Side-chain preferences of a minibinder against a TNase-like protein

The starting design is an 81-residue minibinder that lays two helices against a TNase-like domain-containing protein from Burkholderiales. The structures and binding effects described here, however plausible, are computed and have not been measured.

Target sequence: MAVAWTLQGQVVAIVNGDTIRVRDERKVQHTVRLAGIDAPEKFQKHAQRSEDALREFVFQKYVTVEVPRQGGSPRLGKVVVAGRDVGLELLADGAAWYDPSRAQDLAAQDRQAYAAAQADARERRAGLWRDSKPIPPWDYRAGRRK

Starting binder sequence: MSFAQEEQFLRDERAEVREGARHFFQHRRAALRRRAARGGPPSEEDREDDRYAANTEPLIERTFAELDAEWEDFLRRRAAQ

Predicted structure:
């Protein structure tokens, strides 16, 4: 049986395209990173679209964060609004990258759904996939070009 | 959130923005060096890069201004305690 805990609260800030600040009912604020995805780095091409998409989905809304296990980052989890997986929606819009090196942060079924959503967004040339040679954030941070 | 926790959050926010700005200018400088070495008229990729930079540099400036305003507000609230 997978043991998970949940954090519930209102989103009070968008930090970047894959990270938010959530205030719980006890007024404690938590920095939450969406599991399994990587958004364009701040000021990287498409970063503003990514942040805007995340804001539209979650800003000032009540969210549930499903934390599958403790990892390296504080409060790493799947963010759910009104029954919808926000990370999955960002992938479908071409607003973020599925990061397979972080697949262990996702349930097995989410891994498949995330990969499929990215593949579909790429096929439709949605969002960042309109670029012929988009640079993933992990390469961008390293100073690499593909 | 305590003042100490809020201070740390604001510092983390600034660090994130500073890191993003560093990456942006690193890539911009590298792209301009490649263009200079290649010579000739700008390619379509070069023009796209220039448009992106022209839009992004003011955004970086504005973002730091917003962080400064948040910090000043924090200091005012702390001083009013």
């Amino acid at each position: 049986m997978a043991v998970a805990w949940t954090l519930q609260g209102q989103v009070v800030a968008i930090v970047n395209g894959d990270t938010i600040r959530v205030r719980d009912e006890r007024k404690v604020q938590h920095t939450v990173r969406l599991a399994g995805i990587d958004a364009p780095e701040k000021f990287q091409k498409h970063a503003q679209r990514s942040e805007d998409a995340l804001r539209e989905f979650v800003f000032q809304k009540y969210v549930t964060v499903e934390v599958p296990r403790q990892g390296g980052s504080p409060r790493l989890g799947k963010v759910v609004v009104a029954g919808r997986d926000v990370g999955l929606e960002l992938l479908a819009d071409g607003a973020a990258w599925y990061d397979p090196s972080r697949a262990q942060d996702l349930a097995a079924q989410d891994r498949q759904a995330y990969a499929a959503a990215q593949a579909d967004a790429r096929e439709r040339r949605a969002g960042l996939w309109r670029d012929s040679k988009p640079i993933p954030p992990w390469d961008y941070r390293a100073g690499r070009r593909k | 959130m305590s003042f100490a926790q809020e201070e740390q959050f604001l510092r983390d926010e600034r660090a994130e923005v500073r890191e993003g700005a560093r990456h942006f200018f690193q890539h911009r400088r590298a792209a301009l060096r490649r263009r200079a070495a290649r010579g000739g008229p700008p390619s379509e990729e070069d023009r796209e890069d220039d448009r992106y930079a022209a839009n992004t540099e003011p955004l970086i400036e504005r973002t730091f201004a917003e962080l400064d305003a948040e910090w000043e507000d924090f200091l005012r609230r702390r001083a009013a305690q």

The binder's first helix runs from the target's strand residues Asn16 and Arg21 to its C-terminal stretch, Tyr140 to Arg145. The second helix follows the target loop containing Phe43, Gln44 and Lys45, and side chains from both helices gather around Phe43. Each variant is built on and compared with the best design so far, called the reference.

1. From what the model says, Y52F likely enhances binding greatly. Tyr52, on the binder's second helix, hydrogen-bonds to the backbone of target Phe43, Gln44 and Lys45. Phenylalanine gives up these bonds but still rests against Gln44 and Lys45, while binder Gln5 and Phe9 gain contacts with target Gln29. Removing the hydroxyl may let the binder settle more favorably. This variant becomes the reference.

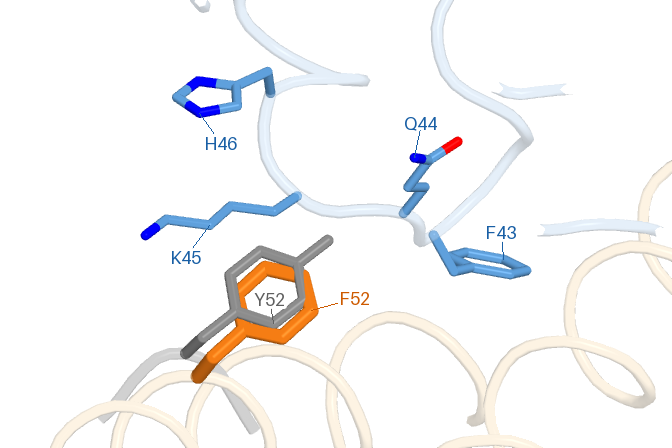
Y52F beside target Phe43, Gln44 and Lys45, with the old side chain in gray, the new in orange and target residues in blue. Throughout, dashed lines are the polar contacts of just the one model drawn; the text counts only contacts that most of the models share.

2. The Q5L substitution is predicted to reduce affinity for the target sharply. Gln5, early in the binder's first helix, hydrogen-bonds to the backbone of target Gln29. Leucine's side chain cannot do so and finds no lasting partner, and binder Phe9 also loses Gln29. The polar amide appears to secure this end of the helix.

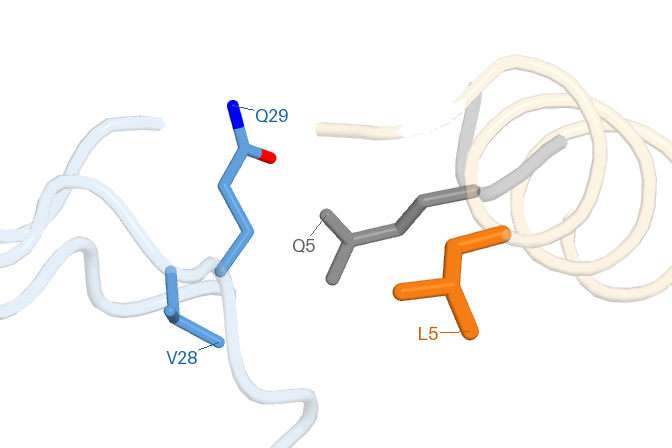
Q5L near target Val28 and Gln29.

3. Should E16T/H27S be adopted, the target is expected to be held far more weakly. On the first helix, Glu16 hydrogen-bonds to target Asn16, while His27 bonds to the backbone of target Tyr140 and lies against Tyr140 and Gly143. Neither shorter replacement keeps a stable contact, and binder Gln5 loses its hydrogen bond too. Insufficient reach is a plausible cause, though the mutations cannot be judged separately.

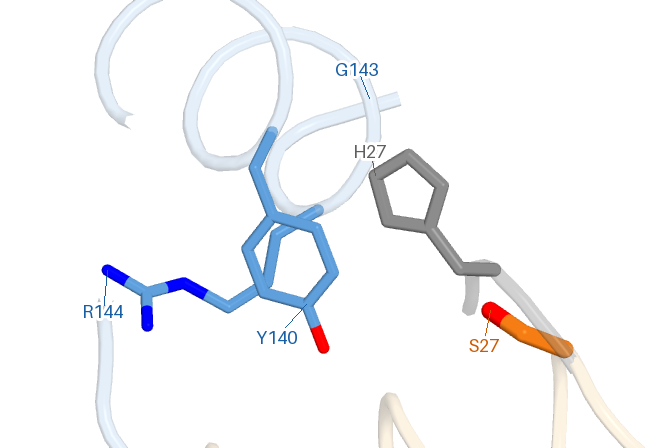
H27S with target Tyr140, Gly143 and Arg144.

4. For E16L/G20E, the prediction is much weaker affinity. Leucine forfeits the hydrogen bond to target Asn16. Binder Gly20 only grazes the target loop, whereas glutamate presses against its Lys42 and Phe43 and brings a negative charge near its Glu41. Contacts near the binder's N-terminus also lapse. Repulsion, crowding and the missing bond may all contribute.

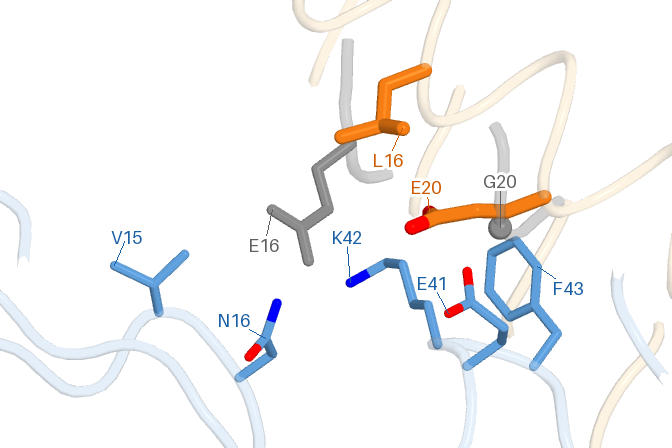
E16L/G20E among target Asn16, Glu41, Lys42 and Phe43.

5. Against the reference, E13D/H23L likely wins on predicted binding. Binder Glu13 has no persistent partner, but the shorter aspartate forms a salt bridge with target Arg21. Further along the first helix, Leu23 covers target Tyr140 and Arg141 as histidine does, with a wholly nonpolar side chain. Target Lys45 also switches its salt bridge from binder Glu48 to Asp49. Either mutation could account for the gain, and both are carried forward in the new reference.

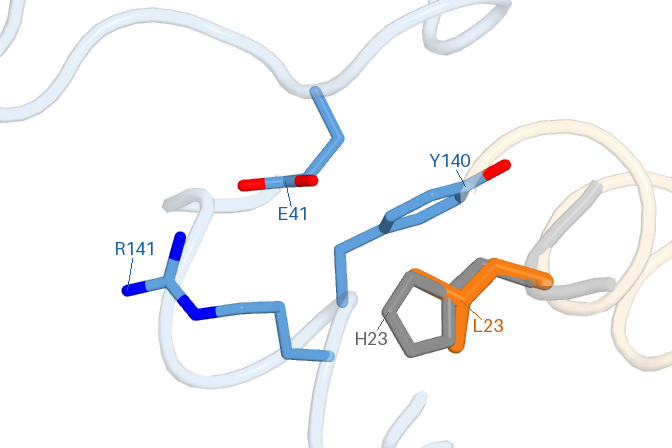
H23L with target Glu41, Tyr140 and Arg141.

6. According to the model, F9I/D49K likely diminishes binding severely. In the reference, binder Phe9 lies on target Arg21 and Gln29, and binder Asp49 pairs with target Lys45. The variant cannot be placed reliably, so its contacts are unknown. Losing a flat ring and setting a positive charge opposite a lysine are both possible causes.

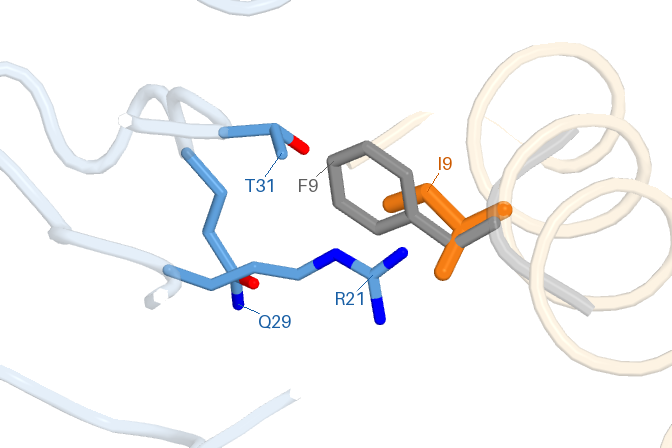
F9I, with the variant overlaid on the reference pose, near target Arg21, Gln29 and Thr31.

7. The Q26F substitution is roughly neutral with respect to computed affinity. Gln26, on the first helix, scarcely reaches target Gly143, and phenylalanine makes fuller contact with it. A glycine offers little surface to bury, which may explain the lack of benefit. The reference keeps Gln26.

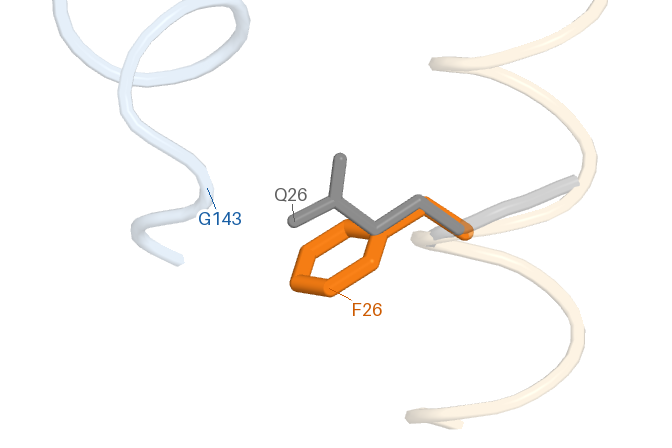
Q26F beside target Gly143.

8. Should H27L be adopted, the target is predicted to be held more weakly. Leucine preserves the contacts with target Tyr140 and Gly143 and adds Arg145, but it cannot reproduce histidine's hydrogen bond to the Tyr140 backbone. Binder Asp49 meanwhile trades target Lys45 for Arg145. The hydrogen bond seems to be worth more than the extra packing.

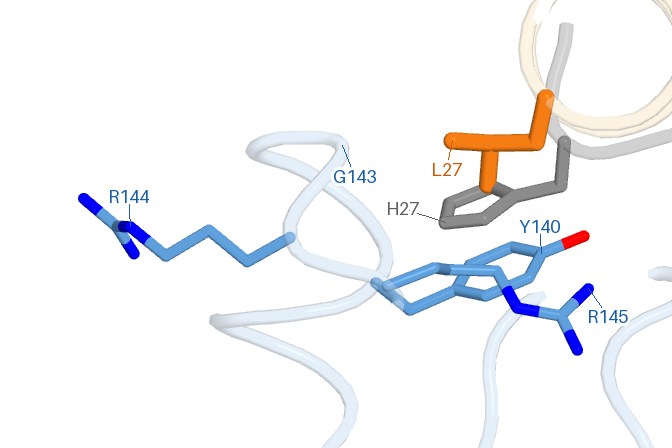
H27L with target Tyr140, Gly143 and Arg145.

9. For T56W, the model indicates weaker affinity. Thr56, on the second helix, sits against target Phe43. Tryptophan keeps that contact and extends to target Gln48, but binder Leu59 loses touch with Phe43 while binder Phe24 gains it. The bulky indole probably disturbs the fit around the target's ring.

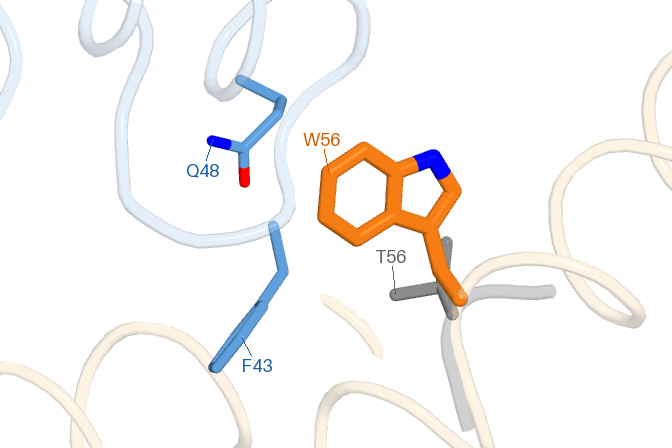
T56W near target Phe43 and Gln48.

10. Against the reference, T56F likely loses on modelled binding. Phenylalanine also meets target Phe43 and brings binder Phe24 into contact with it, this time leaving the Leu59 contact intact. Both aromatic variants lose the bridge from binder Asp49 to target Lys45. Together they suggest that position 56 suits a compact side chain.

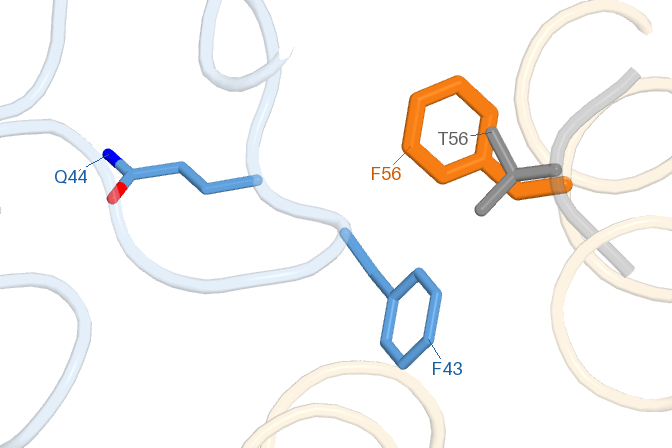
T56F near target Phe43 and Gln44.

11. From what the model says, T56W/I60S likely diminishes binding greatly. Trp56 still touches target Phe43, but serine at binder position 60 all but abandons the contact that isoleucine makes with that ring. Binder Glu16 and Glu48 also come near acidic target residues. Since T56W alone costs less, the added penalty points to the loss of isoleucine's hydrophobic surface.

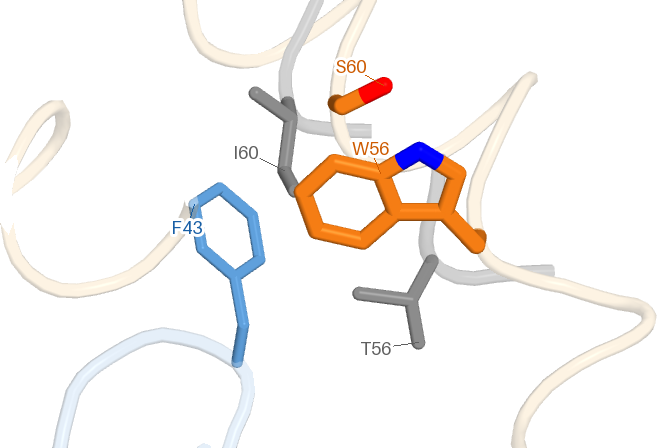
T56W/I60S around target Phe43.

12. The L59M substitution is predicted to be about neutral for affinity. On the second helix, methionine takes over leucine's contact with target Phe43, as suits a nonpolar residue of similar size. The bridge from binder Asp49 to target Lys45 disappears without evident cost, so its loss alone is unlikely to explain the earlier declines. Leu59 stays in the reference.

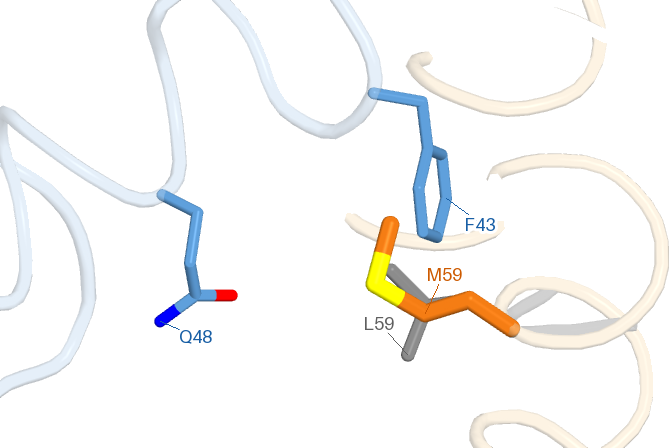
L59M with target Phe43 and Gln48.

13. Should R34S be adopted, the target is expected to be held about equally tightly. Arg34, late in the first helix, lies against target Arg145 despite their like charges. Serine removes the repulsion along with most of the contact, and the effects may cancel. The reference is unchanged.

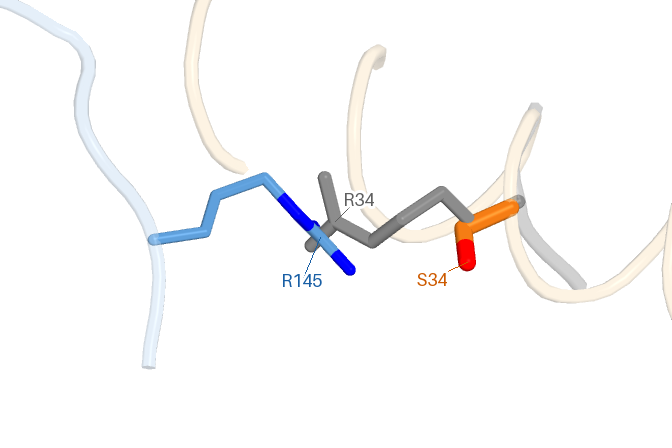
R34S beside target Arg145.

14. For D13F/F24L, computed affinity is far weaker. Phenylalanine at binder position 13 abolishes the salt bridge with target Arg21, and leucine at 24 loses the marginal contact of Phe24 with target Phe43 and Tyr140. Neither new residue engages the target consistently, and the binder sits differently. Either original residue may help to set its orientation.

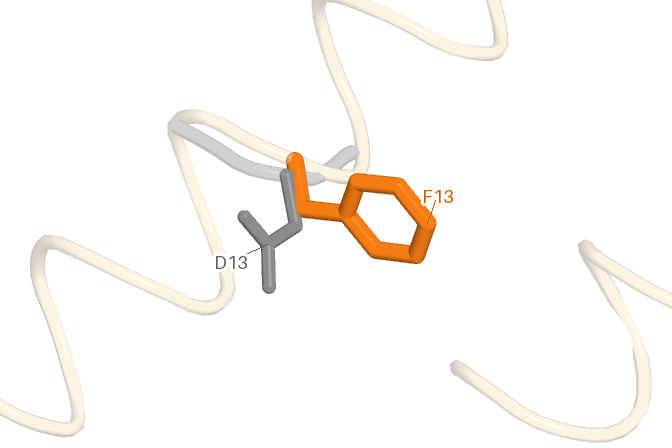
D13F, with the reference binder overlaid on the variant's pose and no target residue near enough to draw.

15. Against the reference, I60V likely loses heavily on predicted binding. Valine is only a methylene smaller and still contacts target Phe43, while binder Phe24 gains contact with Phe43 and a backbone hydrogen bond to target Tyr140. These contacts do not explain so large a loss. Taken with variant 11, the result suggests that isoleucine's full volume matters here.

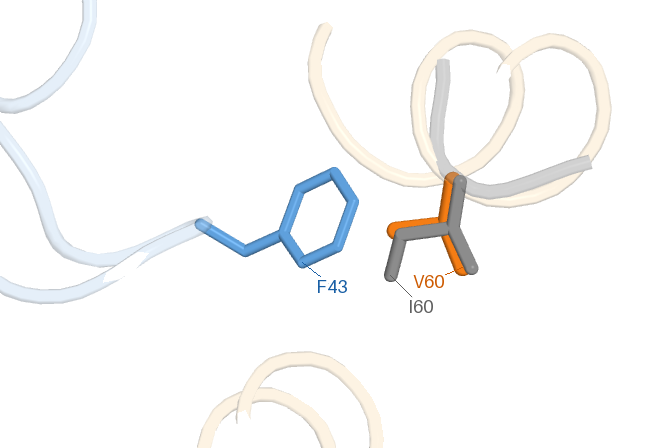
I60V beside target Phe43.

16. According to the model, F9W/F52R likely diminishes binding drastically. The mutations enlarge the ring that lies on target Arg21 and Gln29 and replace the ring on target Gln44 and Lys45 with a cation. No dependable arrangement of the complex emerges, so crowding at position 9 and repulsion from Lys45 remain conjectures.

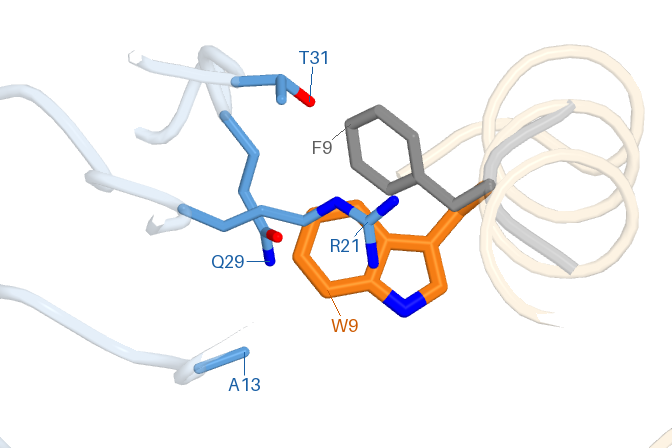
F9W, with the variant superimposed on the reference pose, near target Arg21, Gln29 and Thr31.

17. The R34E substitution is essentially neutral with respect to modelled affinity. Glutamate keeps the contact with target Arg145 and turns a like-charge pairing into a salt bridge, and binder His27 gains a backbone hydrogen bond to the same arginine. The bridge from binder Asp49 to target Lys45 is lost. With arginine, serine and glutamate faring alike, position 34 probably contributes little, and Arg34 is retained.

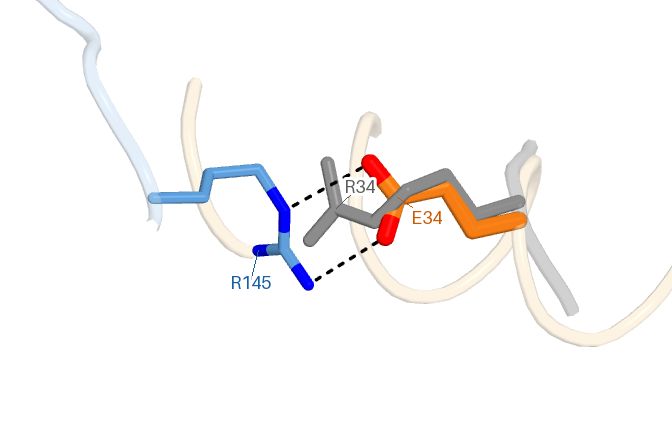
R34E beside target Arg145.

18. Should D12E/E16R be adopted, the target is predicted to be held about as tightly as before. Binder Asp12 hardly reaches target Arg21, whereas the longer glutamate forms a salt bridge with it. Binder Arg16 gives up the hydrogen bond to target Asn16, leans on target Val15 and brings a positive charge near Arg21. A gain may offset a loss, and neither mutation is carried forward.

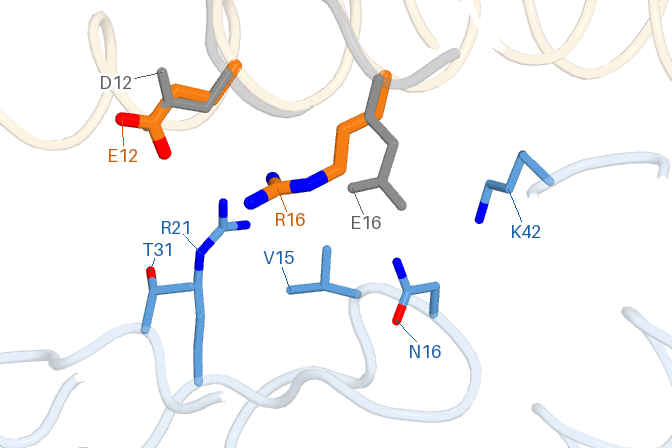
D12E/E16R among target Val15, Asn16 and Arg21.

The best design overall is variant 5, which carries E13D/H23L/Y52F and is predicted to bind far better than the start, with a confidently modelled interface.

Final binder sequence: MSFAQEEQFLRDDRAEVREGARLFFQHRRAALRRRAARGGPPSEEDREDDRFAANTEPLIERTFAELDAEWEDFLRRRAAQ

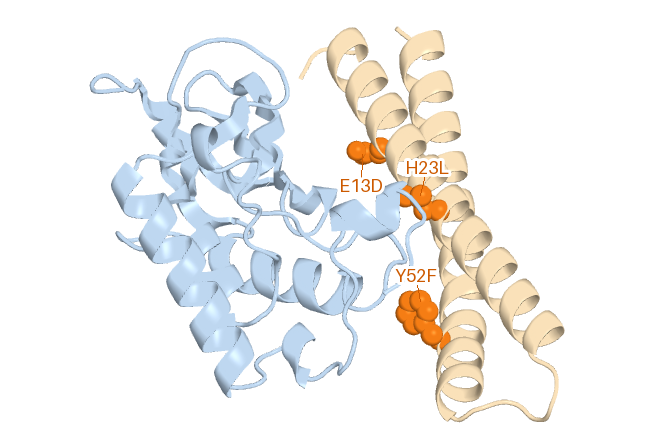
The whole final complex, with the target in pale blue, the binder in pale orange and the E13D/H23L/Y52F side chains as orange spheres.

The predictions favor a closely fitted, largely nonpolar surface around target Phe43, formed by binder Val17, Thr56, Leu59, Ile60 and Thr63. Position 60 does best with isoleucine, 56 prefers threonine to an aromatic ring, and 59 accepts leucine or methionine. Nearby, phenylalanine in place of tyrosine at 52, against target Gln44 and Lys45, gives the clearest predicted gain.

Along the first helix, the favored side chains at 5 and 27 are glutamine and histidine, which hydrogen-bond to the target backbone at Gln29 and Tyr140. Evidence from paired mutations, and thus less certain, supports binder Phe9 and Asp13 against target Arg21, binder Glu16 beside target Asn16, and binder Leu23 on target Tyr140 and Arg141. Positions 26 and 34 appear tolerant. The changes to avoid are leucine at 5 or 27, aromatic bulk at 56, a smaller residue at 60 and, more tentatively, new like charges facing target Glu41 or Lys45.